# Fitting an antibody to a heavy-metal transporting ATPase

The site on this target, a lead, cadmium, zinc and mercury transporting ATPase from the Terrabacteria group, poses a problem of mixed chemistry. Its helices and loops place cysteines and basic residues near a run of glutamates, so an antibody Fv must accommodate both charges on one small surface.

Target sequence: MKKTLKIEGMKCCNCERHAREALEAINGVTVEKVSHDENVAVIDCAEDVSEATLKAAIEEEAGYTFLGVE

Starting design: VH: EVQLLESGGGLVQPGGSLRLSCAASGFTFRKVWMSWVRQAPGKGLEWVSAISYGGGSTYYADSVKGRFTISRDNSKNTLYLQMNSLRDEDTAVYYCAKEFDGGHYIGFSDWGQGTLVTVSS VL: DIQMTQSPSSLSASVGDRVTITCQASQDVSYNLNWYQQRPGKAPKLLIFEASRLHTGVPSRFSGSGSGTDFTFTISSLQPEDIATYYCQQNMYYPDTFGQGTKLEIK

Computed backbone of the complex, before any changes:
């Protein structure tokens, strides 16, 4: 299912790579788009992927602030 | 001042193992993605491995997958590279490198001096 | 993997010359292209990031341009201390890949 993650703290194109790579390391997550200008990541994810798992990938591995799912 | 100090290089036989360390100071280590980059004598630069803030995501060049393990100890400000099943082609200077930590990930902004690994019979 | 091809492999120029080095990526890397200088026996030094942004402390004679697959690095007026090997690097996707290098000499 498609989800839009709200993310703060990405300042450049390489920040997008770190967010993308951290999210794709989660089994069942495919990243469609990451935009530092829009402060979002758009993903397709399995139903069993929790918001807490998404938050941990963004905050504990990539290094940005997870604001929620739209 | 950012400082990165590699250690653990040396002479080893094919099939052997070495563990490299990189002591970091002058920045908030736990908030920086870290990489190893190597350079064989007289050759160009080759990225080897990268690790995320917490160590939960690790990445490897195909040439080293399954043989090398990157890790970090954020309480000791130290990056590691465990190298197993070493081959002649792993002979290189190994650099520890960091990306910029101010909310911008800009190439490898700081590099250590490198540590030489020589794999020879 | 994304292949990075630099041209030329080596270059000889006079002090004061304008020097241009190109880098071509095998796939679109957007602006995720960096340039490094490596003097003999030293670690590489970052000069340019995001294709065109000058890293702190780097002299203004160095510049970069391009996006996508075709990138250019320029030294506007070559100085004696610019003797080095120059590398481009993409950081769009892992594995990061470097060009083969361009060795710059003063004639």
């Amino acid at each position: 299912m498609k989800k839009t993650l709200k993310i703060e703290g990405m300042k450049c194109c390489n920040c997008e790579r770190h967010a993308r790579e951290a999210l794709e390391a989660i089994n069942g997550v495919t990243v469609e788009k990451v935009s530092h200008d829009e402060n979002v990541a758009v993903i397709d994810c399995a139903e069993d992927v929790s918001e807490a798992t998404l938050k941990a990938a963004i905050e504990e591995e990539a290094g940005y602030t997870f604001l929620g799912v739209e | 001042e950012v400082q990165l100090l590699e250690s653990g290089g040396g002479l080893v036989q094919p099939g052997g193992s070495l563990r490299l360390s990189c002591a970091a100071s002058g920045f908030t280590f736990r908030k920086v993605w870290m990489s190893w980059v190597r350079q064989a004598p007289g050759k160009g630069l080759e990225w080897v491995s990268a690790i995320s803030y917490g160590g939960g995501s690790t990445y490897y060049a195909d040439s080293v997958k399954g043989r090398f393990t990157i890790s970090r100890d954020n309480s000791k400000n130290t990056l590691y590279l465990q190298m197993n099943s070493l081959r002649d082609e792993d002979t290189a200077v190994y650099y520890c490198a960091k990306e910029f930590d101010g909310g911008h990930y800009i190439g490898f902004s700081d590099w250590g001096q490198g540590t030489l690994v020589t794999v020879s019979s | 993997d994304i292949q990075m091809t630099q041209s030329p492999s080596s270059l000889s120029a006079s002090v004061g010359d304008r020097v241009t080095i190109t880098c071509q990526a095998s796939q679109d890397v957007s602006y995720n292209l960096n340039w490094y200088q490596q003097r003999p026996g030293k670690a590489p030094k970052l000069l340019i990031f995001e294709a065109s942004r000058l890293h702190t402390g780097v002299p203004s004679r160095f510049s970069g341009s391009g996006s996508g697959t075709d990138f250019t690095f320029t030294i506007s007026s070559l100085q004696p201390e610019d003797i080095a090997t120059y590398y481009c690097q993409q950081n769009m996707y892992y594995p990061d890949t470097f060009g083969q290098g361009t060795k710059l000499e003063i004639k």

All structures and binding outcomes here are computer predictions, not measurements. Numbering is sequential along each chain. Each candidate is compared with the reference, the best design so far.

## Heavy-chain Y to F at position 53

Problem: What happens when this CDR-H2 tyrosine loses its hydroxyl?

Solution: The prediction is essentially unchanged, and the starting design remains the reference. Neither version settles into a reliable pose, so there are no contacts to interpret.

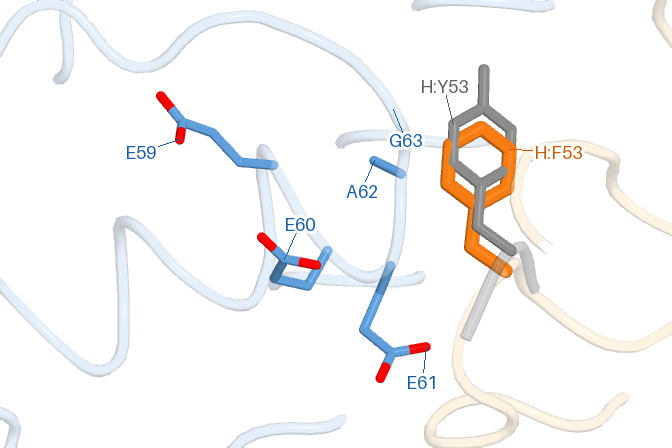
Heavy-chain Y to F at position 53 with target E59 to G63, showing the old side chain in gray, the new in orange and the target in blue. The close-ups each come from a single predicted structure, whose polar contacts are dashed; some don't hold up in repeat predictions, and the text doesn't count them.

## Heavy-chain Y to Q at position 105

Problem: How does an amide compare with a ring in CDR-H3?

Solution: The two are about level in silico, so the reference stays. Tyrosine has no dependable pose, and glutamine finds no lasting contact with the target.

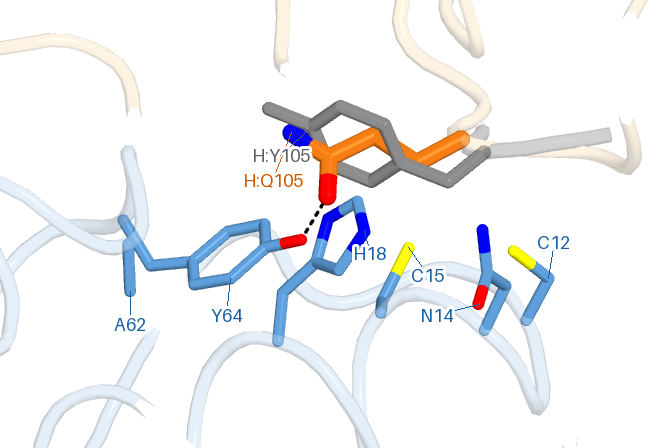
Heavy-chain Y to Q at position 105, with target N14, C15, H18 and Y64.

## Heavy-chain Y to D at position 53

Problem: What does a short acid do in CDR-H2?

Solution: It underperforms in silico and is dropped. With both poses uncertain, contacts cannot explain why.

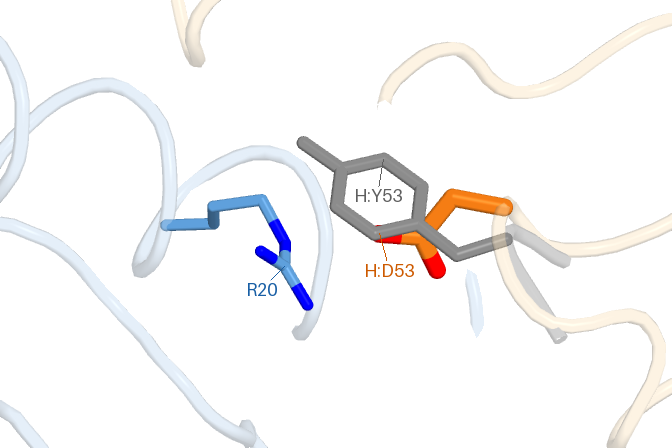
Heavy-chain Y to D at position 53, with target R20 and the old binder overlaid on the new pose.

## Heavy-chain H to E at position 104

Problem: How does an acid fare in CDR-H3?

Solution: This candidate comes out ahead in the prediction and becomes the reference. Where the histidine version has no reliable pose, glutamate rests against target K11. Opposite charges may help position the loop, although no salt bridge is seen.

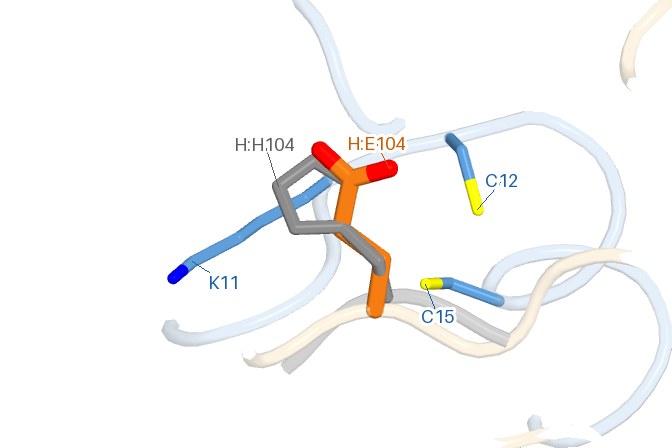
Heavy-chain H to E at position 104, with target K11, C12 and C15.

## Light-chain N to K at position 91

Problem: What follows from a positive charge in CDR-L3?

Solution: The predicted effect is negative, so asparagine stays. It lies against target N14, whereas lysine leaves the pose uncertain. A long, charged side chain may fit poorly here.

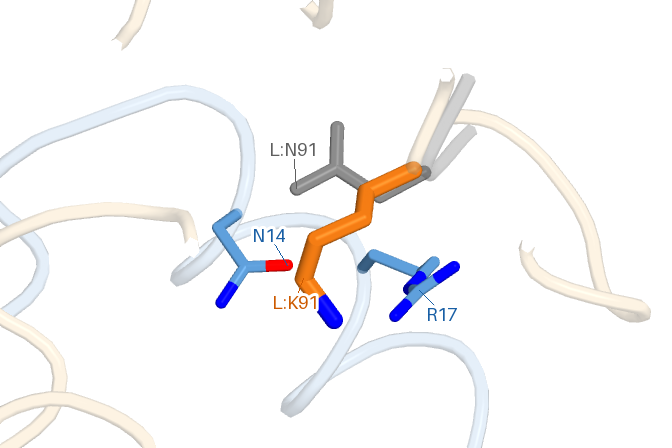
Light-chain N to K at position 91, with target N14 and R17.

## Heavy-chain Y to L at position 53

Problem: How does an aliphatic side chain compare with the ring?

Solution: The modelled interface improves, making this the reference. Tyrosine hydrogen-bonds to the target's E59 backbone and lies along E60 to G63. Leucine touches only E61 and A62, but its backbone bonds to that of target E61. The smaller side chain may let the main chains meet.

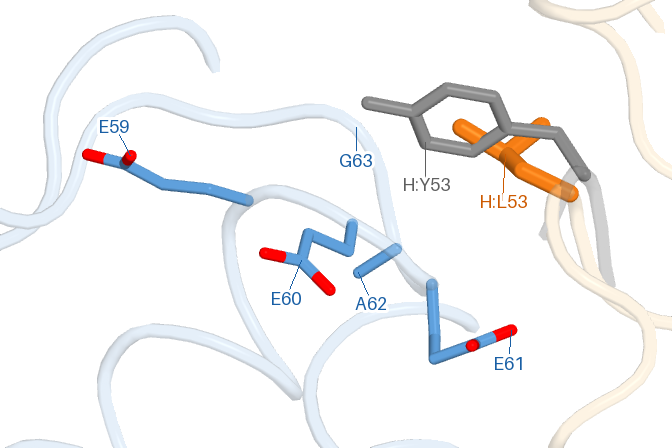
Heavy-chain Y to L at position 53, with target E59 to G63.

## Light-chain N to D at position 91

Problem: What if this amide becomes a similarly shaped acid?

Solution: The substitution is expected to hurt and is discarded. Aspartate keeps the backbone hydrogen bond to target R17 and adds contact with N14, while heavy-chain F100 reaches target H18 and Y64. However, heavy-chain E99 loses target N14 and H18, and heavy-chain E104 loses target K11. With both charges faring worse, this position seems to prefer a neutral residue.

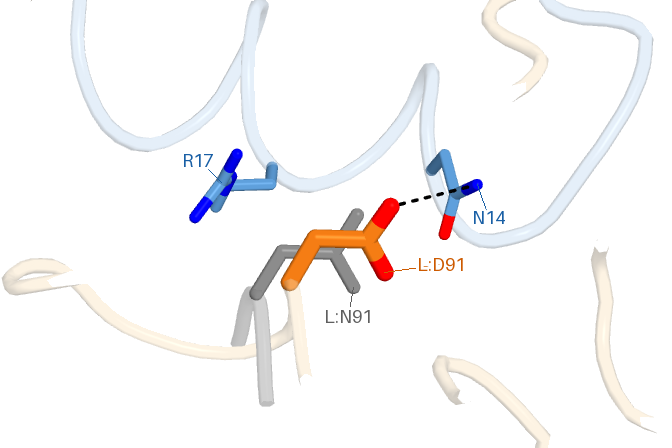
Light-chain N to D at position 91, with target N14 and R17.

## Heavy-chain L to I at position 53

Problem: Does the position of a branch matter?

Solution: Isoleucine outperforms leucine in silico and becomes the reference. It keeps the backbone bond and packing with target E61, while trading A62 for E60 and G63. Branching nearer the backbone may fit this stretch more snugly.

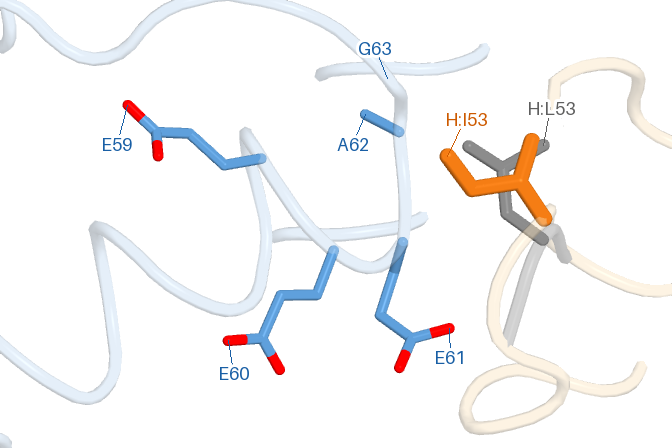
Heavy-chain L to I at position 53, with target E59 to G63.

## Light-chain S to R at position 30

Problem: What does a long, basic residue do in CDR-L1?

Solution: The prediction barely moves, and serine is retained. Neither residue touches the target consistently, which probably explains the indifference.

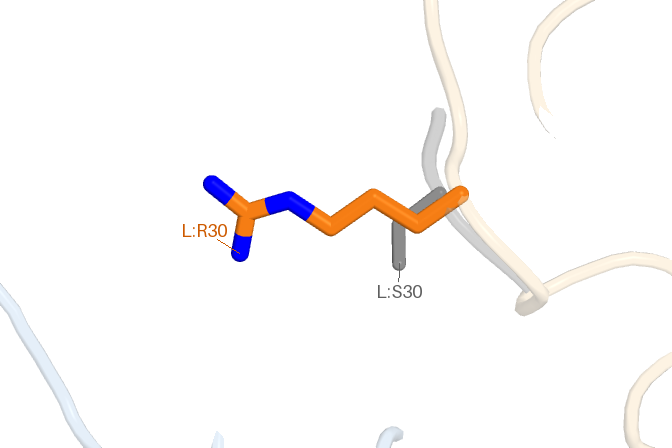
Light-chain S to R at position 30, with no target residue near enough to draw.

## Heavy-chain W to Y at position 33

Problem: How do these aromatics compare in CDR-H1?

Solution: Tyrosine comes out far behind in the prediction, so tryptophan stays. Tryptophan nestles against target H18, E61 and A62, hydrogen-bonding to the E61 and A62 backbones. Tyrosine keeps only the H18 packing and the E61 bond. The larger ring system seems necessary to span the two helices.

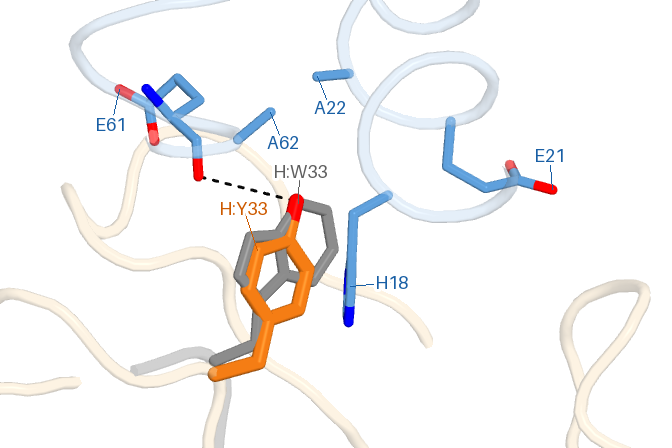
Heavy-chain W to Y at position 33, with target H18, E61 and A62.

## Heavy-chain S to N at position 52

Problem: What comes of a larger polar residue in CDR-H2?

Solution: The modelled interface deteriorates sharply, and serine stays. Both residues touch and hydrogen-bond to target E61, but the neighbours suffer. Heavy-chain W33, I53 and G54 lose their bonds to the target backbone at A62, E61 and E60, respectively, while light-chain N91 gains contact with target N14. The extra bulk probably nudges the loop out of place.

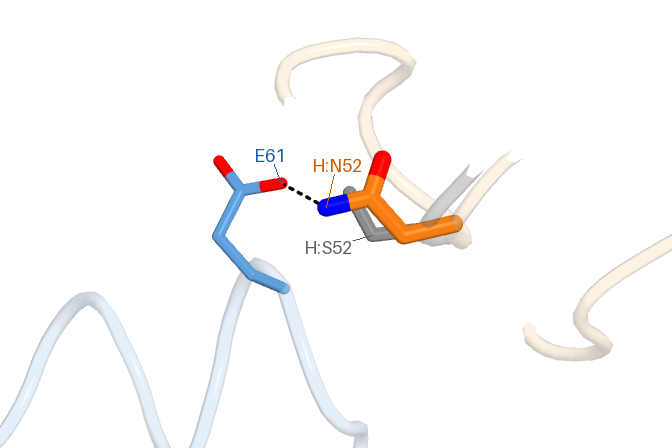
Heavy-chain S to N at position 52, with target E61.

## Light-chain Y to T at position 94

Problem: How does a small hydroxyl residue compare with tyrosine in CDR-L3?

Solution: The predicted effect is strongly negative, leaving the reference unchanged. Tyrosine lies against target R17 and E21, with a backbone bond to E21. Threonine hydrogen-bonds to both but loses the packing. Heavy-chain E99 also loses its salt bridge to target R17, and contacts with target N14 and R20 disappear. The ring may hold R17 in position for its partners.

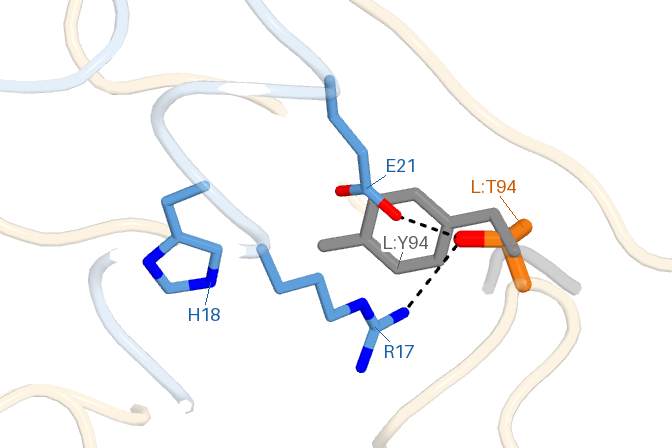
Light-chain Y to T at position 94, with target R17, H18 and E21.

## Heavy-chain E to K at position 99

Problem: What does reversing this CDR-H3 charge do?

Solution: The candidate underperforms badly in silico and is set aside. Glutamate forms a salt bridge with target R17, hydrogen-bonds to N14 and H18, and rests against H18. Lysine makes no lasting contact, plausibly because R17 repels it. The pose shifts, bringing heavy-chain Y59 onto target R17 and H18, while heavy-chain W33 and G55 lose bonds to target E61.

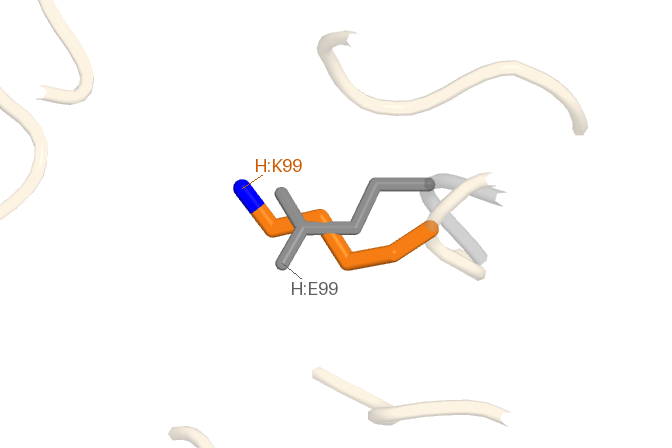
Heavy-chain E to K at position 99, with the old binder overlaid on the new pose and no target residue near enough to draw.

## Heavy-chain Y to R at position 59

Problem: How does a positive charge compare with this CDR-H2 ring?

Solution: Arginine comes out behind in the prediction, so tyrosine remains. A salt bridge to target E21 replaces tyrosine's packing and its bond to the E21 backbone. New hydrogen bonds reach target H18 and R17, but heavy-chain I106 loses target N14, and light-chain M92 and Y93 lose target R20. The charge pair apparently cannot repay those losses.

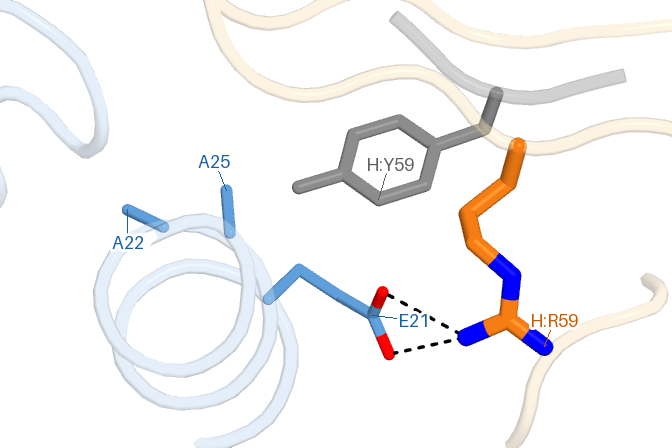
Heavy-chain Y to R at position 59, with target E21, A22 and A25.

## Heavy-chain G to H at position 56

Problem: What happens when this CDR-H2 glycine gains a side chain?

Solution: The predicted effect is roughly neutral, and glycine stays. Histidine preserves the backbone bond to target E61 and adds packing and side-chain hydrogen bonding there. These extra contacts bring no evident benefit, perhaps because E61 is already well surrounded.

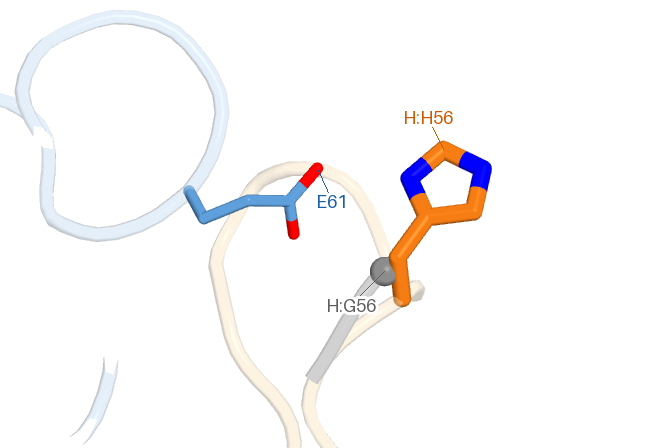
Heavy-chain G to H at position 56, with target E61.

## Heavy-chain S to I at position 57

Problem: What does hydrophobic bulk do at this CDR-H2 position?

Solution: It is expected to hurt, and serine is kept. Serine only grazes target A22, A25 and E61, while isoleucine presses against them. Heavy-chain Y59 swaps its bond from the target's E21 backbone to the side chain, heavy-chain E99 loses packing with target H18, and heavy-chain I106 loses its bond to target N14. Filling this space may tilt the antibody.

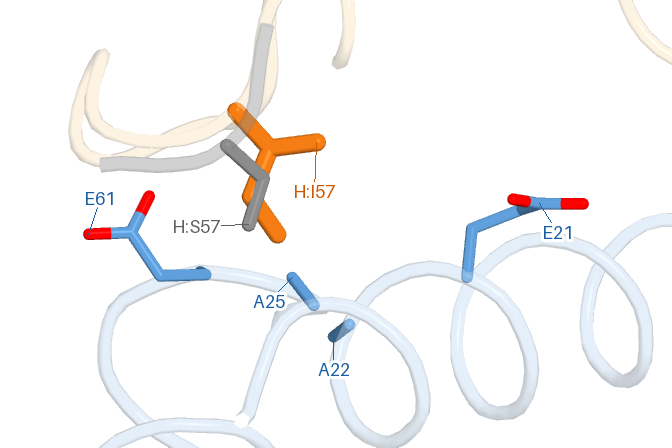
Heavy-chain S to I at position 57, with target E21, A22, A25 and E61.

## What this target wants

The best design carries two heavy-chain substitutions, H to E at position 104 and Y to I at position 53, the latter by way of leucine. It far outperforms the start in silico and has a confidently predicted interface.

Final design: VH: EVQLLESGGGLVQPGGSLRLSCAASGFTFRKVWMSWVRQAPGKGLEWVSAISIGGGSTYYADSVKGRFTISRDNSKNTLYLQMNSLRDEDTAVYYCAKEFDGGEYIGFSDWGQGTLVTVSS VL: DIQMTQSPSSLSASVGDRVTITCQASQDVSYNLNWYQQRPGKAPKLLIFEASRLHTGVPSRFSGSGSGTDFTFTISSLQPEDIATYYCQQNMYYPDTFGQGTKLEIK

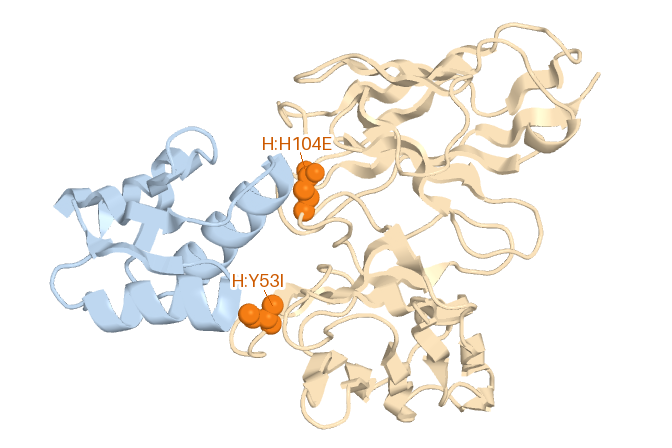
The final complex, with the target in pale blue, the binder in pale orange and the changed side chains as orange spheres.

Around target E60 to G63, the predictions favor a close backbone fit. On the heavy chain, that means a small polar S52, a branched hydrophobic I53, backbone hydrogen bonds from G54 to G56, and a small S57. Heavy-chain W33 links this patch to target H18.

Near the target's basic residues, they favor heavy-chain acids: E99 at R17 and E104 at K11. Light-chain D96 also pairs with target R17, though it is never varied. Tyrosines at light-chain 94 and heavy-chain 59 cover target E21, and light-chain 91 does best as neutral asparagine. Heavy-chain Y105 covers target N14, C15, H18 and Y64, but is tested only before a reliable pose emerges.

The predictions argue against shrinking the rings at heavy-chain 33 or light-chain 94, enlarging heavy-chain 52 or 57, charging light-chain 91, and placing a base at heavy-chain 59 or 99. Above all, they disfavor gaining a local contact at the expense of the surrounding network.